# Side-chain swaps in a minibinder against a sialidase domain-containing protein

Target, a sialidase domain-containing protein from Actinomycetota (possibly one domain of it): MAVRDPDTGAPVRTGAGLPAVAVDSSTGGNGTLYVAWADSRFSGGVRDDIALSKSTDGGLTWSTPTKVNQTTGSAPAFTPAVSVSGDGTVAVTYYDFRNNTSDPNTLPTDSWIVYSADHGATWGGEQRITPVSFDMDTAPVAPAARGHFLGEYEGLTHSGNTFLPFFAQTNSGNTANPTDIFFTTATP

Starting binder, 66 residues: SYYFLRQIESYLSSDKIVEIVLVPVNNILGALVIDKDGTIKVAKLKVKETETVEEVAKKIREALGL

Predicted structure:
Amino acid sequence: MAVRDPDTGAPVRTGAGLPAVAVDSSTGGNGTLYVAWADSRFSGGVRDDIALSKSTDGGLTWSTPTKVNQTTGSAPAFTPAVSVSGDGTVAVTYYDFRNNTSDPNTLPTDSWIVYSADHGATWGGEQRITPVSFDMDTAPVAPAARGHFLGEYEGLTHSGNTFLPFFAQTNSGNTANPTDIFFTTATP
Amino acid sequence: SYYFLRQIESYLSSDKIVEIVLVPVNNILGALVIDKDGTIKVAKLKVKETETVEEVAKKIREALGL
């Protein structure tokens, strides 16, 4: 589904339809595959949320998609990434607009991480990984991009049991370098 | 494009590297590499649409000291 500024309707290019994939290589994970993507089915087609499905049989069959983002209100969530740490903890990152206000001149945007310690059965421990909301409206608009654009590929990996978000955001109004890539660490 | 990033990952692959993450944002390419010792190396580079996979991979190696 297309993502838009909730206040102005201005398009935001998110790479909708591009899935994120991870494998559980931990001893207890048995090679379980995880796929995450943006999907509007959990709101009846009104907004995108982050769907997740898993396969325990090498991709032959897949679980019924479940919503894993903990976005509050009616804000869309988009551009997920997924990783499984060395102890089998599953993490999903995503952007949303939950901290948006009625000010049409800004689009406060945040990135979040959420965890499952039970192989995708339940999800919690959501953390904000953007320390301050960034303004999506300051992301460049290019004719080919058809809207504000951060990129369609966001990174999430791990080292041992520490997750490593590697993600795009706007750069505090810097006009010479209006978007940049940020790195941080996250633990459940 | 997706295929371009996959080809760069292939050029960078070695027995000493356990993870490669590439994130493109406009003309900037972020590269994160984890070696077999668990060392995390991160760089950001400007890339041109006219550069080849091999040229970009060489820039990443140089920036990360690979």
């Amino acid at each position: 589904m297309a993502v838009r500024d909730p206040d102005t309707g201005a398009p935001v290019r998110t790479g909708a339809g591009l899935p994120a994939v991870a494998v559980d290589s931990s001893t207890g994970g048995n090679g379980t595959l995880y796929v995450a993507w943006a999907d509007s089915r959990f709101s009846g087609g009104v907004r995108d949320d982050i769907a997740l499905s898993k396969s325990t049989d090498g991709g032959l069959t897949w679980s019924t998609p479940t919503k894993v983002n903990q976005t509050t209100g009616s804000a869309p969530a988009f551009t997920p990434a997924v990783s499984v740490s060395g102890d089998g903890t599953v993490a999903v990152t995503y952007y949303d607009f939950r901290n948006n206000t009625s000010d049409p001149n800004t689009l406060p945007t945040d990135s979040w991480i959420v965890y499952s310690a039970d192989h995708g059965a339940t999800w919690g421990g959501e953390q904000r990984i953007t320390p301050v909301s960034f303004d999506m409206d300051t992301a460049p608009v290019a004719p080919a991009a058809r809207g504000h654009f951060l990129g369609e590929y966001e990174g999430l990996t791990h080292s041992g049991n520490t997750f490593l978000p590697f993600f795009a955001q706007t750069n505090s109004g810097n006009t010479a370098n209006p978007t940049d890539i940020f790195f941080t660490t996250a633990t459940p | 494009s997706y295929y371009f990033l996959r080809q760069i990952e292939s050029y960078l692959s070695s027995d000493k590297i356990v993870e490669i993450v590439l994130v493109p944002v406009n003309n900037i390419l972020g590269a994160l590499v984890i070696d077999k010792d668990g060392t995390i190396k991160v760089a950001k580079l400007k890339v041109k649409e006219t550069e080849t996979v091999e040229e970009v991979a060489k820039k990443i190696r140089e920036a990360l000291g690979l």

None of these binders was made or tested; structures and outcomes alike were computed.

## The site

The starting binder laid three strands against a patch of target strands that included the hydrophobic L164, F166, I181 and F183. Around it, the target offered Y153, the hydroxyls of T157 and T179, and the charge of D180.

Each step applied one or more swaps to the template, meaning the best design so far. Below, residues numbered up to 66 belong to the binder, and those numbered above 100 to the target.

## Step 1: L5S+G30I+K36D

Binder L5, in the first helix, grazed target Y153. G30, in the second strand, grazed F166 and I181, and loop residue K36 had no steady contact. Applied to the template, these swaps were predicted to disfavor binding, and they were dropped. The variant could not be placed reliably. Isoleucine may have crowded a space suited to glycine, but its effect was not isolated.

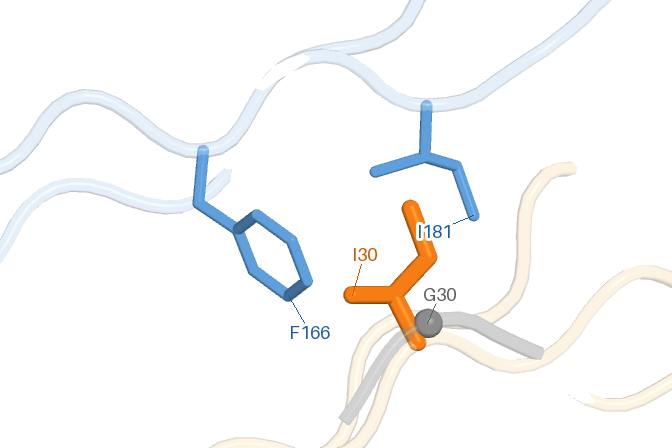
G30I near target F166 and I181, with the variant laid onto the earlier pose (old side chain gray, new one orange, target residues blue). These views use one predicted model apiece and draw its polar contacts as dashes; only those that persist from model to model count as bonds in the text.

## Step 2: V23L

V23, in the first strand, rested against target F166 and I181. The computed binding call for V23L was essentially no change, so valine stayed. Leucine kept both contacts and also reached Y153 and F167. Touching more of the target did not in itself make a better design.

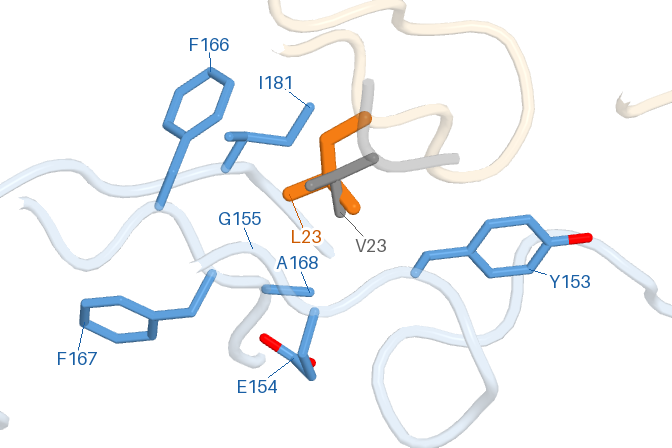
V23L with target Y153, F166, F167 and I181.

## Step 3: I40G

I40, in the third strand, lay against target L164 and F183. With I40G, the binder was predicted to bind worse, and isoleucine was retained. No dependable pose emerged. Glycine probably removed hydrophobic packing, and its flexibility may also have loosened the strand.

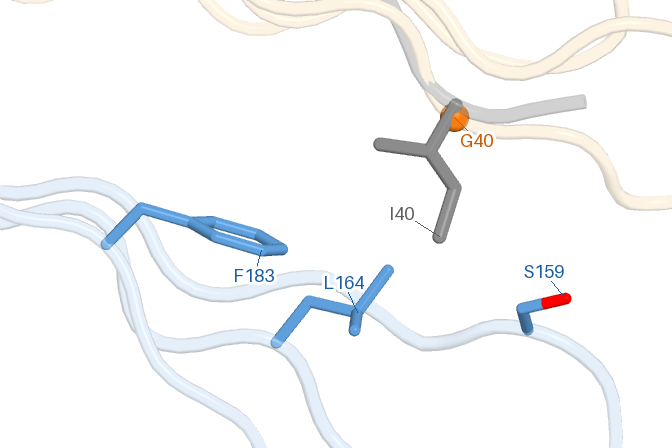
I40G with target S159, L164 and F183.

## Step 4: V25T

Loop residue V25 touched target A168, T179 and I181. Modelled target engagement improved greatly with V25T, and the variant became the template.

T25 still met I181 and now hydrogen-bonded to T179. Binder N26 gave up its own bond to T179, settled against P140 and formed a backbone-to-backbone hydrogen bond with L150, while N27 gained contact with P178. Threonine has nearly the shape of valine, with a hydroxyl in place of a methyl. That hydroxyl probably took over T179 and let the loop seat more fully.

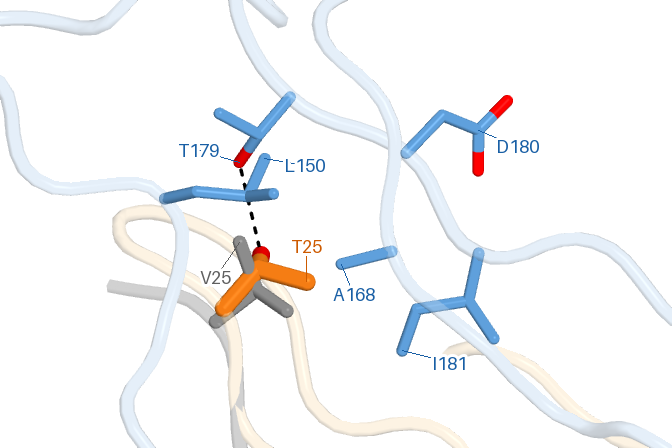
V25T with target L150, A168, T179 and I181.

## Step 5: E19D+V21L+I28L

In the first strand, E19 touched and hydrogen-bonded to target T157, and V21 met T157 and F166. Loop residue I28 lay against D180 and I181. Together, the swaps were predicted to be binding-neutral, and the template stood.

L21 extended its reach to G155 and L156. D19 kept the hydrogen bond but lost its packing, and L28 lost I181. Small gains and losses may have cancelled.

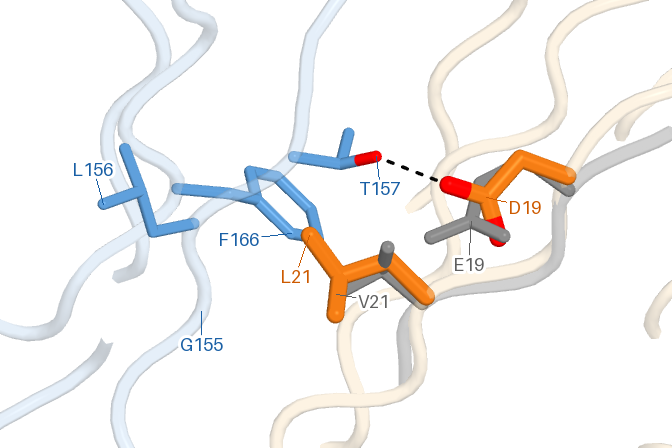
V21L and E19D with target G155, L156, T157 and F166.

## Step 6: V21L+N26V+I28L

V21 and I28 began with the contacts just described, while N26 touched target P140 and bonded to the L150 backbone. The computed binding call for this set was a gain, and all three swaps joined T25 in the template.

V26 kept the backbone bond and nestled against P140, F149 and L150. L21 again added G155 and L156, and L28 held both D180 and I181. Valine plausibly suited its nonpolar neighbors better than asparagine had. However, this variant also differed from the previous one by keeping E19, so N26V could not take sole credit.

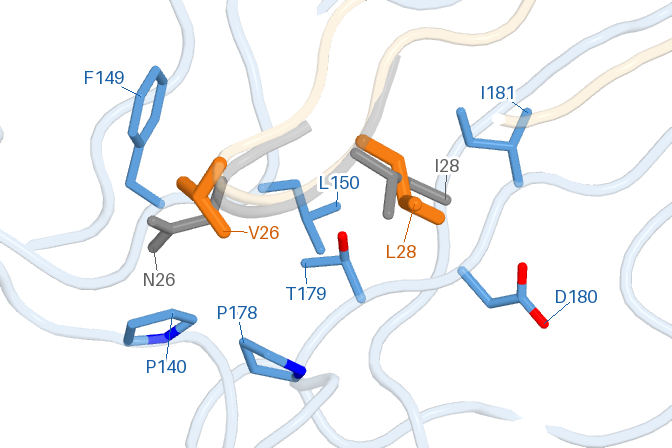
N26V and I28L with target P140, F149, L150, D180 and I181.

## Step 7: V23L

In the new template, V23 touched only target F166. With V23L, the binder was now predicted to bind far worse, and the swap was discarded.

The pose shifted, putting L23 against A168, T179, D180 and I181. E19 lost its bond to T157, and L21 left G155 and L156. The revised interface may have lacked room for a larger side chain. The earlier neutral result had not transferred to a different template.

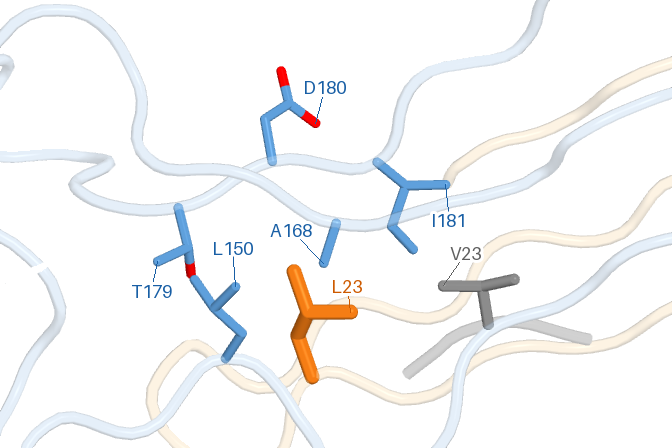
V23L with target A168, T179, D180 and I181, the old binder laid onto the new pose.

## Step 8: L22V+P24N+K59R

P24, in the first strand, rested on target Y153. Neither L22 in that strand nor K59 in the second helix had a steady contact. Applied to the template, the swaps disfavored predicted binding and were not kept.

N24 traded Y153 for packing and hydrogen bonds with E152, while V22 and R59 stayed clear of the target. V26 lost its packing against L150. The new bonds may not have repaid the loss of a rigid proline against an aromatic ring, though the other swaps could have contributed.

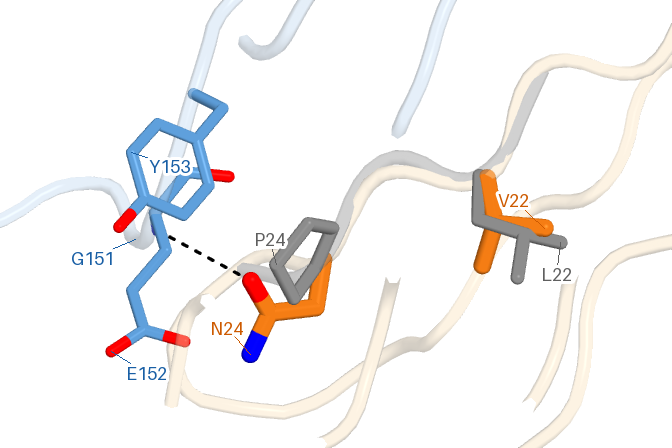
P24N and L22V with target G151, E152 and Y153.

## Step 9: L22V+V42A+A63K

V42, in the third strand, touched target F166 and F183, whereas L22 and second-helix A63 made no lasting contact. The modelled binding call for the set was a loss, leaving the template unchanged.

A42 reached only F166, and V22 and K63 found no partner. Thinner cover of the aromatic patch was a plausible cause, but so was L22V, shared with the previous step.

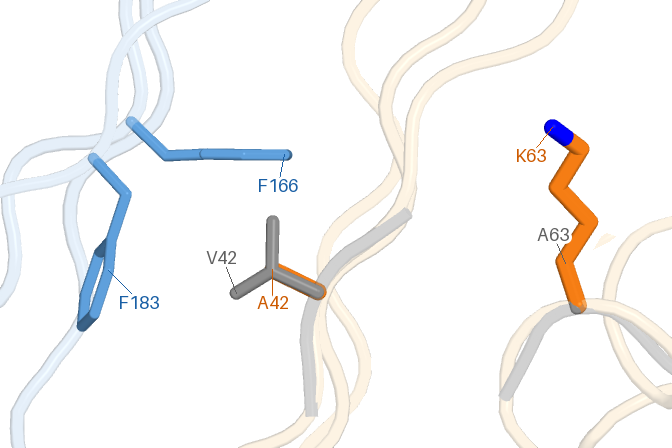
V42A and A63K, with target F166 and F183 drawn.

## Step 10: V26P+L32N+I34V

V26 lay against target P140, F149 and L150. In the second strand, L32 covered F166 and F183, and I34 brushed T157, H158, S159 and L164. With these swaps, the binder was expected to bind far worse, and they were rejected.

No reliable pose was found. Proline has no backbone NH and may have disrupted the bond to L150, while asparagine would have brought a polar amide to the aromatic patch. Neither effect was tested alone.

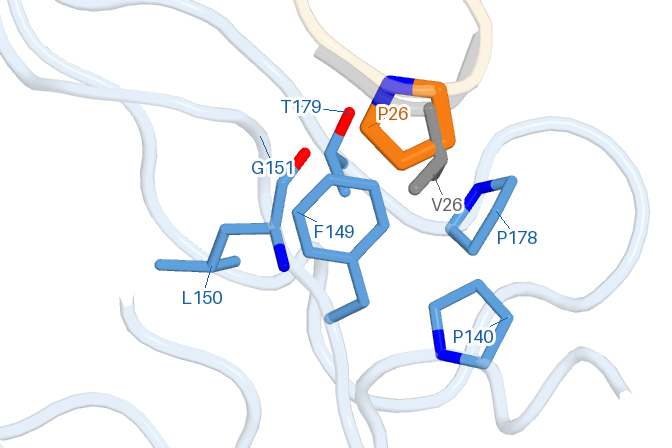
V26P with target P140, F149 and L150, the variant laid onto the earlier pose.

## Step 11: Y2E+N27Y+K44R

Y2, in the first helix, grazed target Y153. Loop residue N27 touched P178 and T179, hydrogen-bonding to both the side chain and backbone of T179. Third-strand K44 met I181 and formed a salt bridge with D180. Predicted engagement fell sharply with these swaps, so the template stayed.

R44 preserved the lysine's contacts, and E2 had no steady partner. Y27 touched P140 and P178 but made no bonds to T179, and T25 lost its bond there too. Losing this polar network was the likeliest cause.

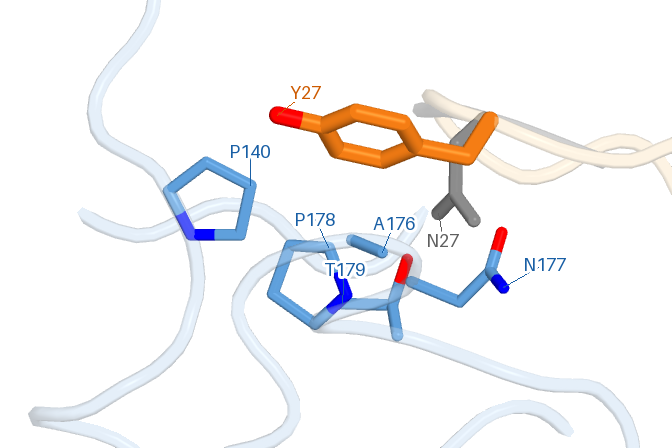
N27Y with target P140, P178 and T179.

## Step 12: K46N

Loop residue K46 hydrogen-bonded to target N177. K46N was computed to be binding-neutral and was not adopted. N46 only skimmed N177, which suggested that the bond was worth little, perhaps because water could replace it.

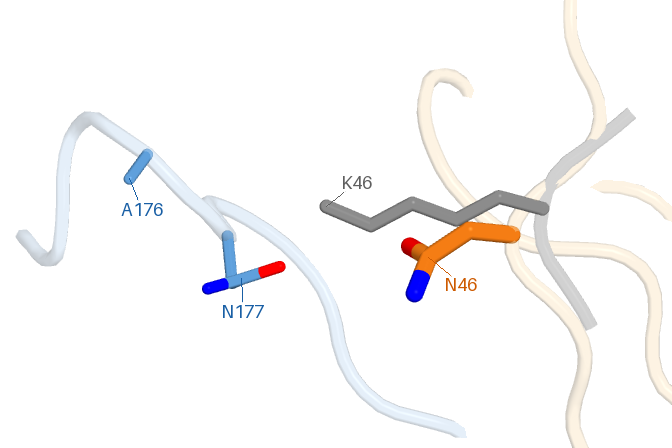
K46N with target A176 and N177.

## Step 13: V26D

V26 contacted target P140, F149 and L150 and bonded to the L150 backbone. The predicted binding call for V26D was a loss, and valine remained.

D26 kept P140 and the backbone bond but lost the packing against F149 and L150, and L28 came away from I181. This single swap showed that the side chain mattered in the model, probably because a carboxylate fitted poorly among nonpolar groups.

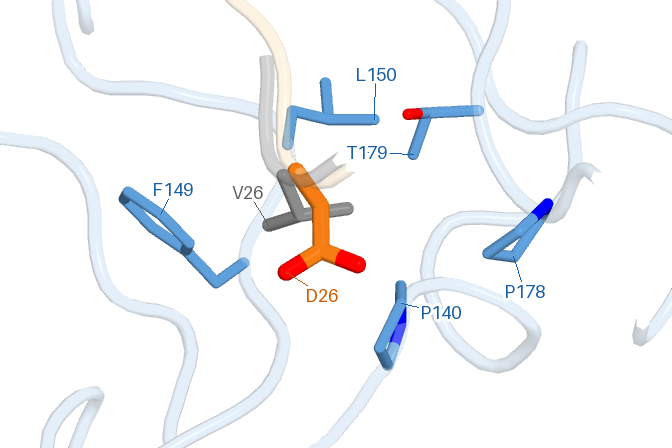
V26D with target P140, F149 and L150.

## Step 14: L22M

L22, in the first strand, had no steady target contact. With L22M, the binder ended up with weaker predicted binding, so leucine stayed.

M22 brushed L150 and G151 in a shifted pose. The I20 backbone gained a bond to Y153, but E19 lost its bond to T157 and L21 left G155 and L156. Leucine may have supported the binder's own structure; the contacts did not explain the shift.

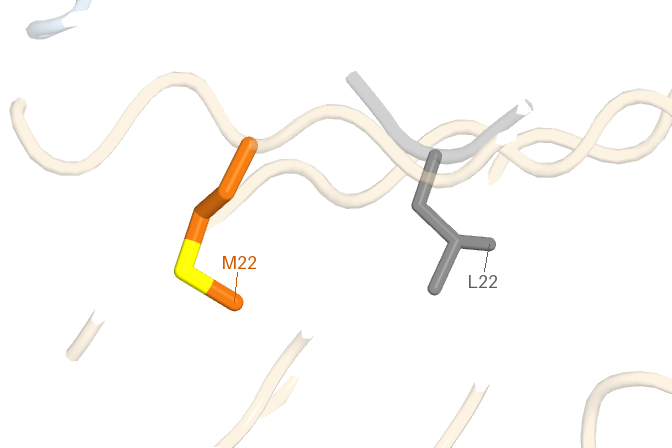
L22M, with the old binder laid onto the new pose and no target residue near enough to draw.

## Step 15: Y2N+V26D+K46R

Y2 grazed target Y153, V26 lay against P140, F149 and L150, and K46 bonded to N177. Modelled engagement was greatly reduced by these swaps, and they were set aside.

N2 touched and hydrogen-bonded to Y153, and R46 kept the N177 bond. D26, however, retained only P140, losing even the backbone bond. N27 gained a bond to N177 but lost its packing against P178 and T179. A poorly seated loop probably outweighed the new bonds.

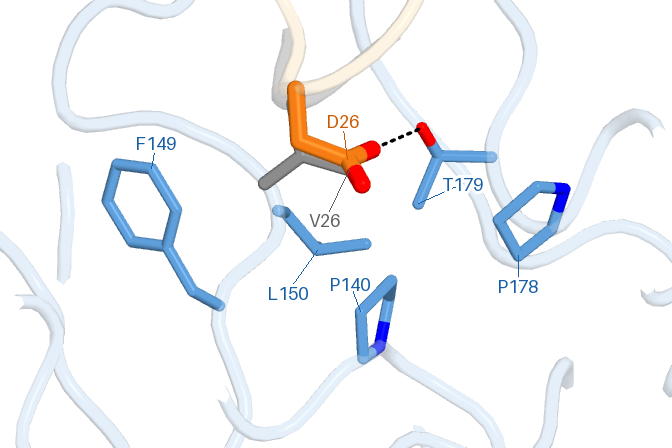
V26D with target P140, F149, L150, P178 and T179.

## Step 16: T25Y+V26W+N27Q

T25 and N27 hydrogen-bonded to target T179, with V26 between them bonded to L150. Applied to the template, the swaps were predicted to disfavor binding strongly, and they were dropped.

Y25 touched T179, D180 and I181, W26 touched P140 and P178, and Q27 had no steady contact. None kept its predecessor's hydrogen bonding, and L28 lost D180 and I181. Together, the larger side chains probably kept the loop from fitting closely.

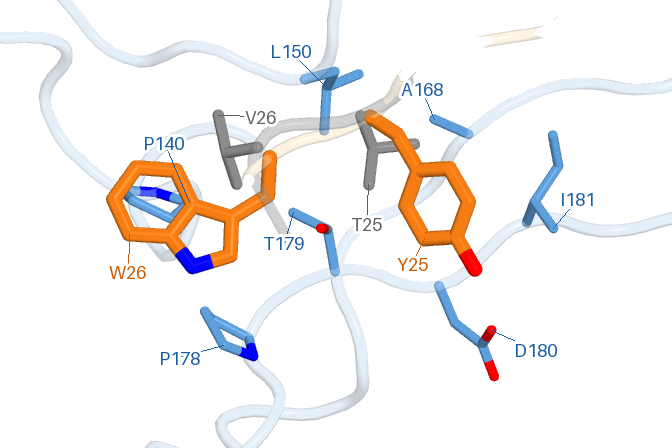
V26W and T25Y with target P140, P178, T179, D180 and I181.

## The resulting design

The best design came from step 6 and carried V21L+V25T+N26V+I28L. It was predicted to bind far better than the starting binder, with a confidently modelled interface.

Final binder: SYYFLRQIESYLSSDKIVEILLVPTVNLLGALVIDKDGTIKVAKLKVKETETVEEVAKKIREALGL

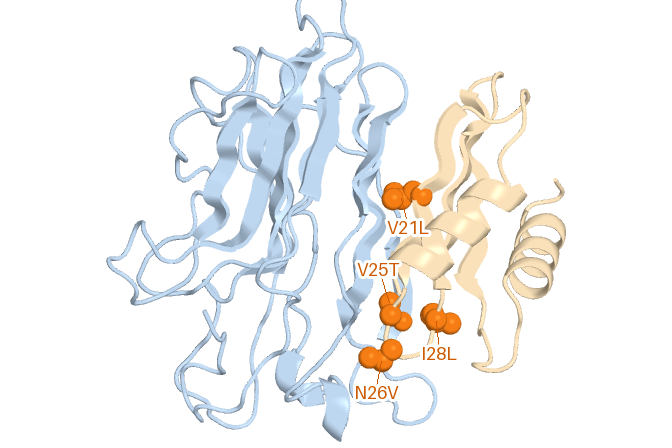
The whole final complex, with the target pale blue, the binder pale orange and the side chains that differ from the start as orange spheres.

## What this target wanted

The predictions favored hydrophobic cover of target L164, F166 and F183, supplied by binder L21, V23, L32, I40 and V42. Around that core, E19 bonded to T157, P24 rested on Y153, L28 met I181 and K44 paired with D180. The bond from K46 to N177 appeared dispensable.

They also favored a loop of compact side chains: threonine at 25 to hydrogen-bond with target T179, a small nonpolar residue at 26 against P140, F149 and L150, and asparagine at 27 to bond with T179 as well. The evidence was clearest for T25.

The predictions argued against stripping the side chain from 40, placing aspartate at 26, enlarging V23 in the final setting, or replacing L22 despite its lack of contacts. Combined swaps suggested, less certainly, avoiding bulky loop residues and smaller or polar residues over the aromatic patch.